Substitutions in a nanobody designed against PemK

The target, growth inhibitor PemK from Micromonosporaceae, possibly one domain of it: MIRGEVYEYTIGNLRARIVVVSANPYNPQRATFAVILGADVPTPKSPSLVPLAAGDPTRGTIDMTRLRPLTRENLGARIGRLTRTTLVAVDDALRTYLGL

The starting nanobody: QVQLQESGGGLVQAGGSLRLSCAASGSTSSILLMGWYRQAPGKEREFVAGILNGIMLLYADSVKGRFTISRDNDTVYLQMNSLKPEDTAVYYCAAKVPDPFRYGVLIVYWGQGTQVTVSS

This is the structural model for those sequences.
């Protein structure tokens, strides 16, 4: 499991897609993810939202305000990995949201 | 509500070390990011180091390799090694909590700040 990988994930009773934002190199079970909103979800323009593009493994928009610790028992199938261009946009959005 | 108690600042010669600590109390389970910012005279407050979700370590480029952030329960530590005069600033502990009523907004709780002075 590495940064930029996209997985199916269970949140409560709902299935979602998530992207790994970072993992702890000394405890790889302790990672942070962001939720991917489905392509059918209306998304306003926001510095906290990163639209997925051609070449990414799924469609939709990454929501940086939905950062959660990853629980491995809720982790589903690996879907793919973000392109480098999209991952740069994720890093920029993360810094903006967190006020880094 | 989150309360922050900082300690550990002071005067040190260049090349020296200091260790800052910040203990959080109150609604600490809601903290998304906890760490330090600093403000030098005539400059804007800038991010130094933080811990996201208690697990992801984040550093400003200017301190990577010299500063180490760590956590023990609700207390966060900043080990500052190889200090330079340009590290002279007031260091502020910060805890950032998602606002439950405003999308994309973090509520920021600040400590009172502690002076770090690095002499040449």

The site included the target's helical Tyr97 and Leu98 and its terminal Gly99 and Leu100. Binder Leu32 in CDR1 and Leu106 in CDR3 lay against the helical pair, while framework Tyr37 hydrogen-bonded to the target's Gly99 backbone and Phe47 covered its Leu100. CDR2 reached toward target Ser22, Arg30, Leu67 and Pro69. Numbering runs sequentially along each chain, without an antibody scheme. All structures and binding effects here are model predictions, not experimental findings.

The first round combined N53L and G54K in CDR2 with Y103R in CDR3. Asn53 had rested on target Pro69, Gly54 had grazed target Arg30, and Tyr103 had contacted target Asp63 and Thr65, hydrogen-bonding to the aspartate. As a result, predicted affinity was gained, and all three substitutions were kept. Leu53 spread across target Leu67, Arg68 and Pro69, Lys54 stayed peripheral, and Arg103 hydrogen-bonded to target Thr65 despite the like charge of nearby Arg66. Broader nonpolar packing may have helped, though no substitution was isolated.

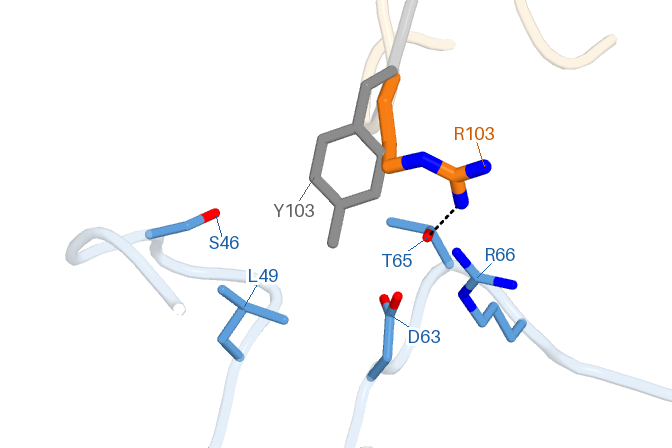
Y103R near target Asp63, Thr65 and Arg66, with the old side chain gray, the new one orange and target residues blue. Here and below, any dashes link polar atoms that lie close in one sampled model; some don't hold up in repeat predictions, and the text doesn't count them.

Next came L33R in CDR1 and G104K in CDR3. Leu33 had skimmed target Leu98 and Leu100, and Gly104 target Thr65 and Tyr97. When these entered the best design so far, predicted binding declined sharply. No reliable pose emerged. Long, charged side chains may have been hard to accommodate beside this largely nonpolar surface.

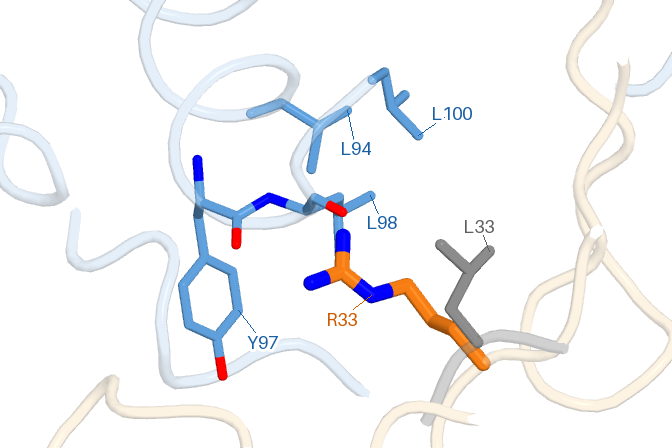
L33R overlaid on the earlier pose, near target Tyr97, Leu98 and Leu100.

L106D replaced the CDR3 leucine lying against target Tyr97 and Leu98. Binding dropped steeply, per the model, which could not place the binder confidently. Aspartate probably removed hydrophobic contact while bringing a charge into a patch with nothing to balance it.

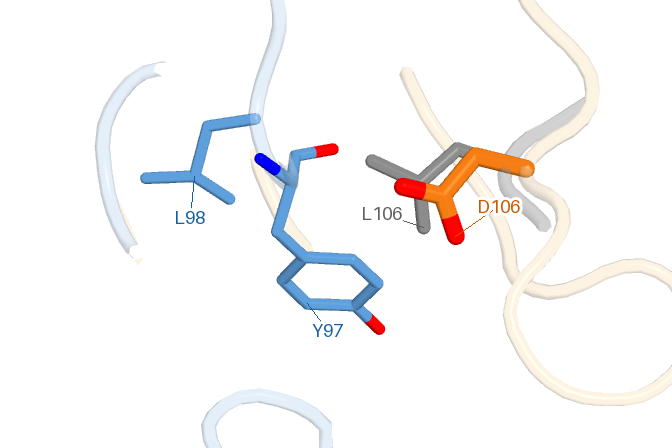
L106D overlaid on the earlier pose, with target Tyr97 and Leu98.

M56H changed the CDR2 methionine resting on target Ser22. Relative to the best design so far, it was predicted to bind better, and it was carried forward. His56 lay against target Tyr26 and Thr32 and hydrogen-bonded to the threonine. The binder's Leu57 backbone gained a hydrogen bond to target Tyr26, and Leu53 traded target Pro69 for Thr32. Engaging the tyrosine plausibly seated the loop better.

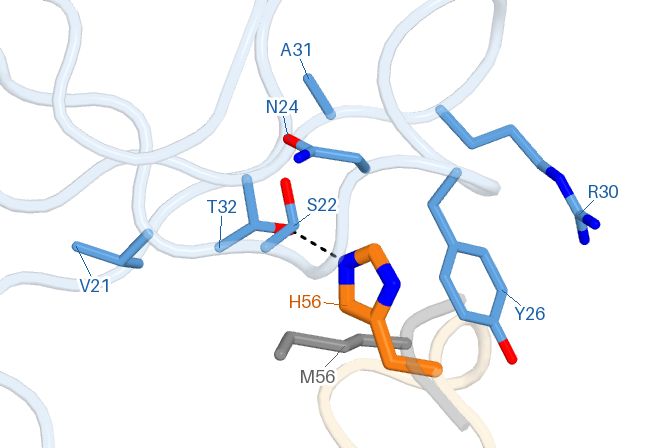
M56H among target Ser22, Tyr26, Arg30 and Thr32.

The following round paired L58M in CDR2 with G104M. Leu58 had only brushed target Leu100, and Gly104 target Ser48, Thr65 and Tyr97. With both in place, engagement was expected to be impaired. Met58 reached target Leu98 and Leu100, and Met104 met target Ser46, Leu49 and Thr65, so the added contacts did not explain the loss.

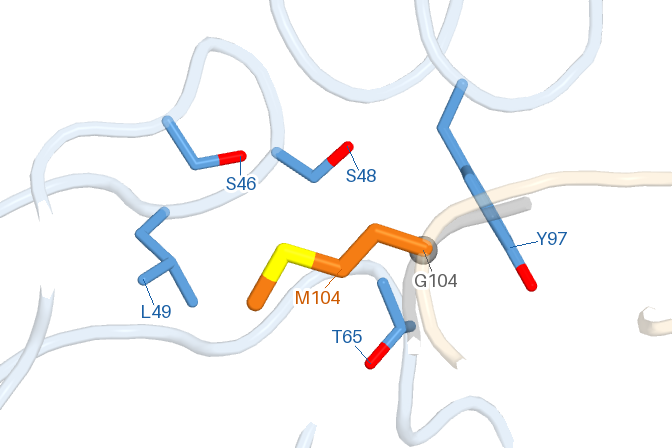
G104M near target Ser46, Leu49, Thr65 and Tyr97.

M34R altered a CDR1 residue with no consistent target contact. Its computed effect on binding was a reduction. Arg34 also stayed off the target, although binder Arg103 gained a salt bridge to target Asp63. Position 34 usually points into a nanobody's core, where a charge might have unsettled the fold.

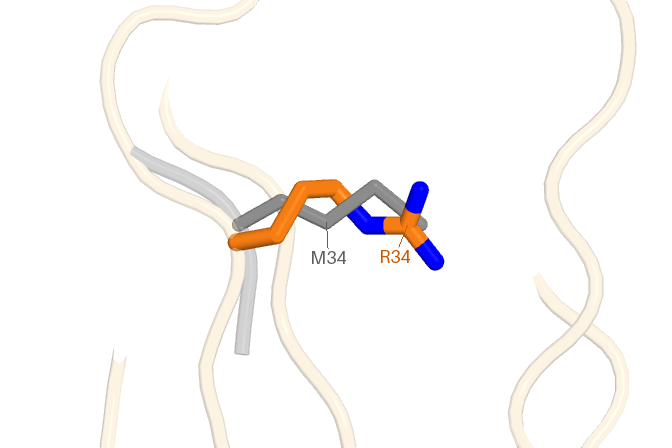
M34R, with no target residue close enough to be drawn.

L52P replaced the CDR2 leucine touching target Leu98. As a result, much predicted affinity was lost, and the complex had no dependable pose. Proline may have both shortened the hydrophobic reach and distorted the start of the loop.

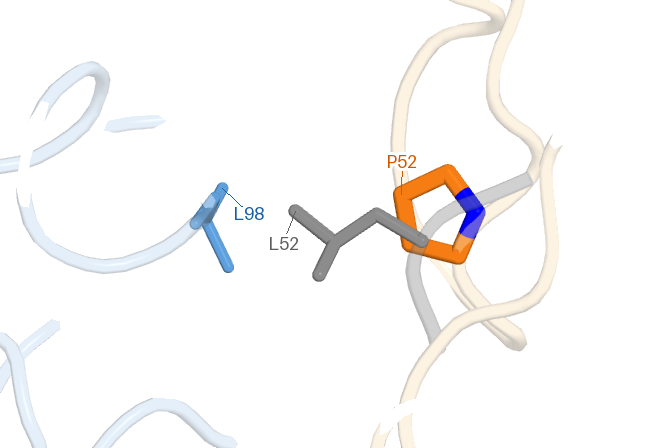
L52P overlaid on the earlier pose, beside target Leu98.

L57Y in CDR2 came together with K96N and P98I in CDR3. The Leu57 backbone had hydrogen-bonded to target Tyr26, Lys96 to the target's Leu98 backbone, and Pro98 had grazed target Tyr97. When these were introduced, modelled binding declined severely, without a trustworthy pose. Asparagine may have been too short to preserve the lysine's bond, but any of the three could have been responsible.

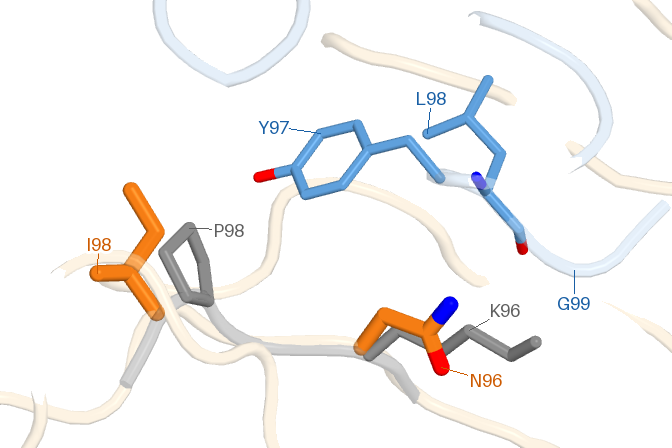
K96N and P98I overlaid on the earlier pose, near target Tyr97, Leu98 and Gly99.

Another round tried L52F, P98V and R103E. Leu52 had leaned on target Leu98, Pro98 had skimmed target Tyr97, and Arg103 had sat near the like-charged target Arg66. Binding fell far, per the model, and no pose was convincing. Any benefit from reversing that charge may have been outweighed by crowding at position 52 or a less constrained CDR3.

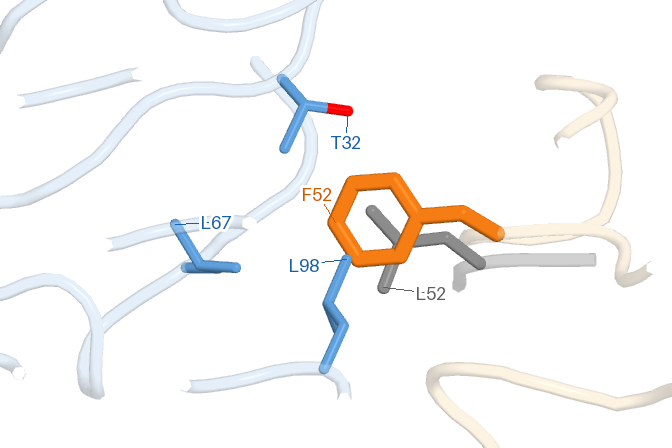
L52F with target Thr32, Leu67 and Leu98.

L32I, L57S and R103Q followed. Leu32 had covered target Tyr97 and Leu98, the Leu57 backbone had bonded to target Tyr26, and Arg103 had neighbored target Arg66. The variant was predicted to bind worse than the best design so far. Ile32 retained only the tyrosine contact, Ser57 kept the backbone bond, and Gln103 just reached target Asp63. Uncovering target Leu98 was one plausible cost.

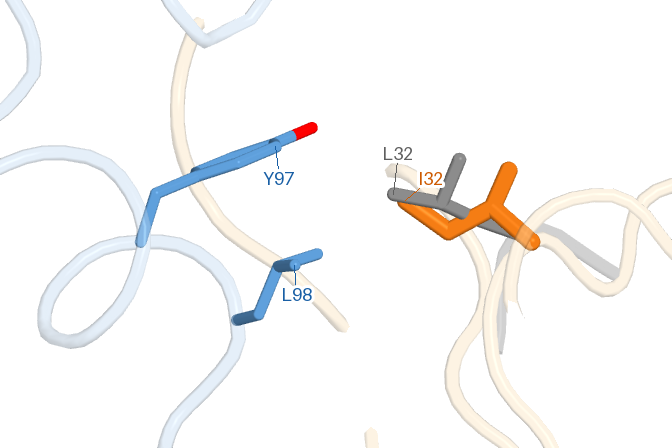
L32I beside target Tyr97 and Leu98.

L33K and G104Y revisited two lightly engaged positions, Leu33 near target Leu98 and Leu100 and Gly104 near target Ser48, Thr65 and Tyr97. With this pair, the model expected engagement to be badly impaired and gave no reliable pose. Charge at 33 was again a suspect, as was bulk in place of glycine.

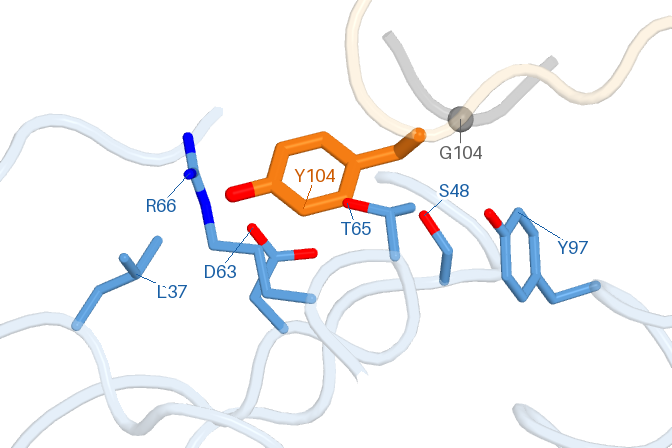
G104Y overlaid on the earlier pose, near target Ser48, Asp63, Thr65 and Tyr97.

The next set was H56E, L57E and G104T. His56 had engaged target Tyr26 and Thr32, the Leu57 backbone had bonded to that tyrosine, and Gly104 had made only glancing contacts. The predicted effect on binding was a reduction. Glu56 lay against target Ser22 and Tyr26 and bonded to the target's Ala23 backbone, Glu57 kept its backbone bond, and Thr104 met target Thr65. Binder Leu53 regained target Pro69, and Arg103 paired with target Asp63. Stripping water from adjacent glutamates may have cost more than these contacts returned.

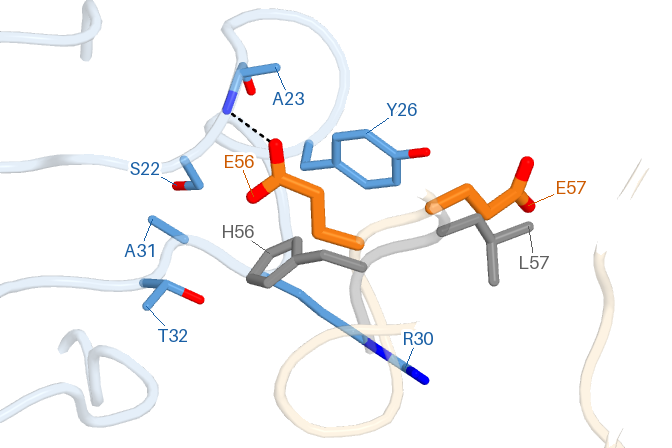
H56E and L57E near target Ser22, Ala23, Tyr26 and Thr32.

L53I, I55L and L58Y all fell in CDR2. Leu53 had contacted target Thr32 and Leu67, Ile55 target Arg30 and Pro69, and Leu58 the edge of target Leu100. Predicted affinity was lost by a wide margin, and the pose became uncertain. Two swaps merely moved a side-chain branch, hinting that shape mattered, although the larger tyrosine could equally have been the cause.

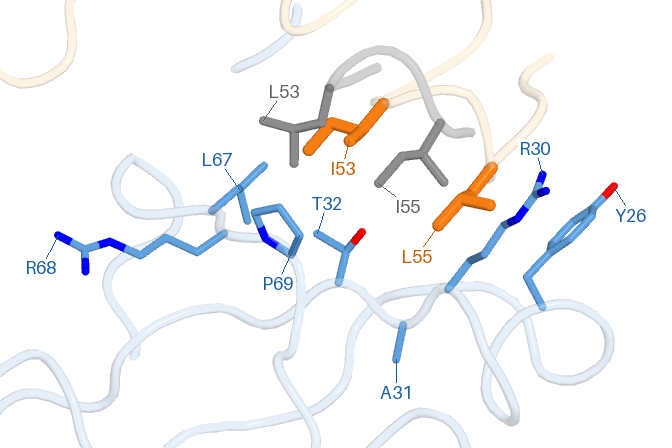
L53I and I55L near target Arg30, Thr32, Leu67 and Pro69.

I55L was then paired with H56Y. Ile55 had spanned target Arg30 and Pro69, and His56 had lain against target Tyr26 and bonded to Thr32. When both were introduced, computed binding declined sharply. Leu55 kept only target Pro69, and Tyr56 only target Ser22. The lost contacts suggested that the loop fitted its surface less well.

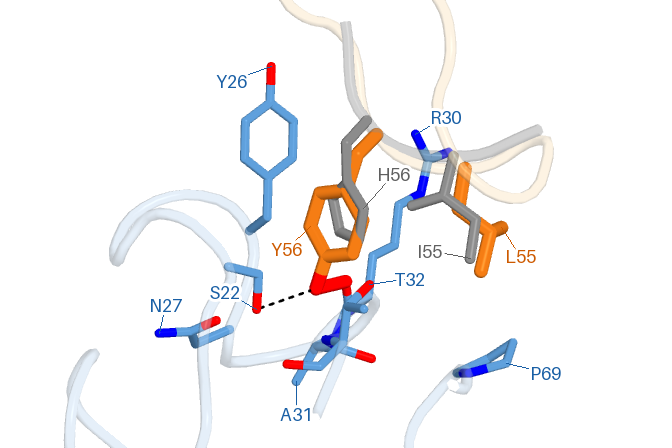
H56Y and I55L among target Ser22, Tyr26, Arg30, Thr32 and Pro69.

L57F was tried alone, at the residue whose backbone bonded to target Tyr26. Binding dropped heavily, per the model. That bond survived, His56 gained one to the target's Arg30 backbone, and Arg103 formed a salt bridge with target Asp63. The contacts left the result unexplained, though both variants with an aromatic ring at 57 fared very poorly.

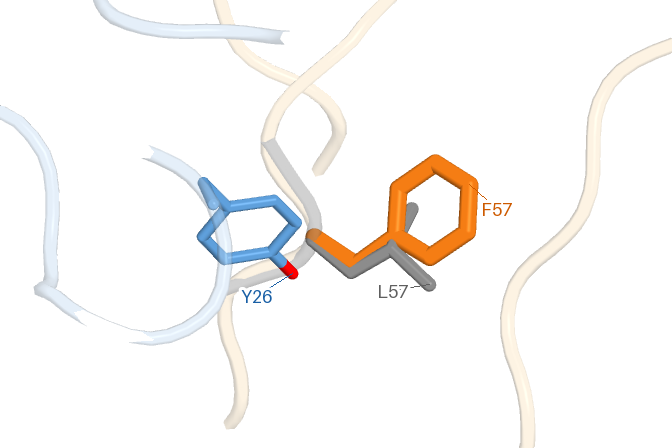
L57F beside target Tyr26.

H56L and L57P changed the residues that hydrogen-bonded to target Thr32 and Tyr26, respectively. Relative to the best design so far, the pair was predicted to bind better, and both were kept. Those bonds disappeared, but Leu56 rested on target Ser22 and Tyr26, and Pro57 on the same tyrosine. Binder Leu52 regained target Leu67, while Leu53 moved from target Thr32 back to Pro69. Nonpolar packing and a stiffer loop may have compensated, but neither substitution could be credited alone.

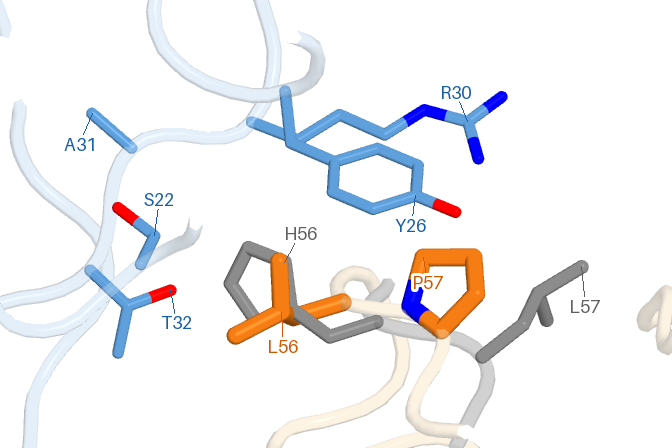
H56L and L57P near target Ser22, Tyr26 and Thr32.

L53F and L106Y replaced Leu53, which lay along target Leu67, Arg68 and Pro69, and Leu106, which covered target Tyr97 and Leu98. With these, engagement was expected to be greatly impaired, and no credible pose was found. One or both rings may have overfilled spaces that suited leucine.

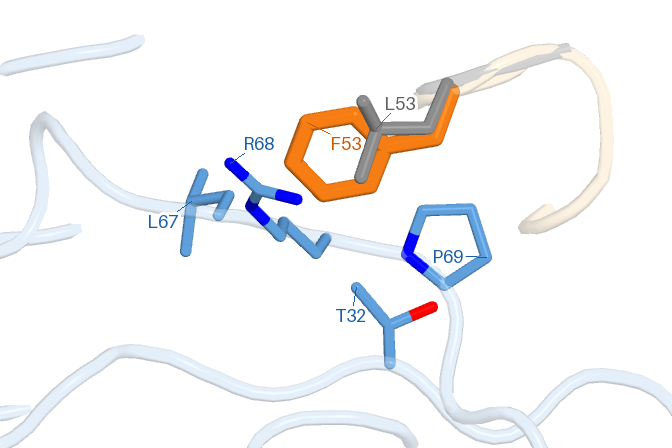
L53F overlaid on the earlier pose, with target Leu67, Arg68 and Pro69.

L53Q, I55T and L106M changed those same leucines along with Ile55, which spanned target Arg30 and Pro69. The modelled effect on binding was a large reduction. Gln53 kept the leucine's contacts and added a bond to the target's Leu67 backbone, but Thr55 only grazed its partners and Met106 lost target Leu98. The new hydrogen bond apparently could not offset thinner hydrophobic packing.

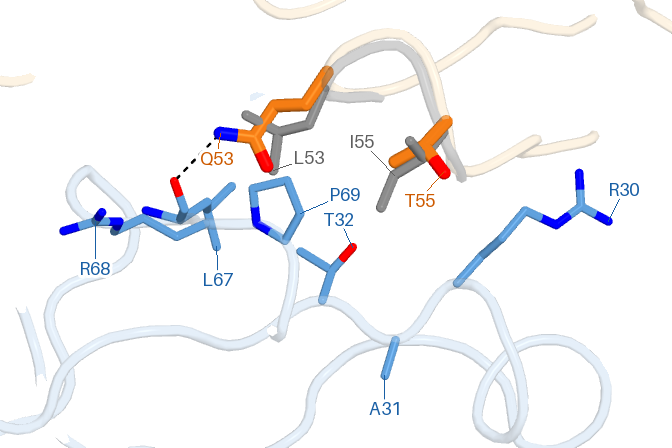
L53Q and I55T near target Arg30, Leu67, Arg68 and Pro69.

L32R replaced the CDR1 leucine on target Tyr97 and Leu98. As a result, predicted affinity fell steeply, with no confident placement of the binder. As at position 106, a charged group probably suited this nonpolar patch poorly.

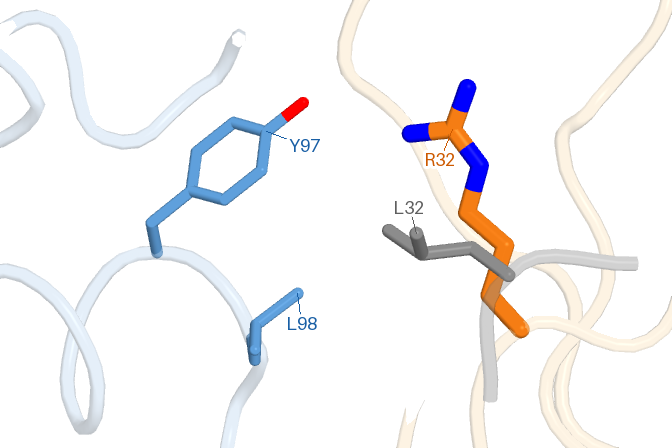
L32R beside target Tyr97 and Leu98.

The best design overall carried N53L, G54K, M56L, L57P and Y103R. It was predicted to bind far better than the start, with a confidently modelled interface.

Its sequence: QVQLQESGGGLVQAGGSLRLSCAASGSTSSILLMGWYRQAPGKEREFVAGILLKILPLYADSVKGRFTISRDNDTVYLQMNSLKPEDTAVYYCAAKVPDPFRRGVLIVYWGQGTQVTVSS

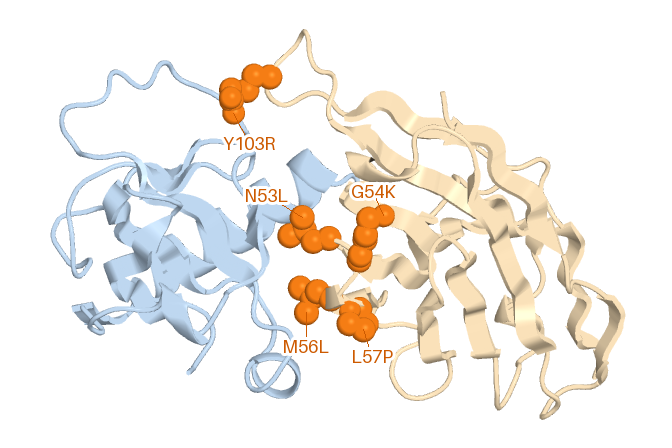
The final complex, with the target pale blue, the binder pale orange and side chains that differ from the start as orange spheres.

The predictions favored a close-fitting, mostly aliphatic binder surface. Leucines at 32, 52 and 106 surrounded target Leu98, supported by Phe47 on target Leu100 and by hydrogen bonds from Tyr37 and Lys96 to the target backbone. In CDR2, the favored set was Leu53 along target Leu67 to Pro69, Ile55 on target Arg30 and Pro69, and Leu56 with Pro57 against target Tyr26. Arg103 was accommodated beside target Thr65, though its own contribution remained unresolved.

The models disfavored charge at binder positions 32, 34 and 106, proline at 52 and phenylalanine at 57. More tentatively, since these came only in combinations, they argued against charge at 33, aromatic rings at 52, 53 or 106, and replacing Ile55 or Gly104. Extra hydrogen bonds or salt bridges did not by themselves improve predicted binding.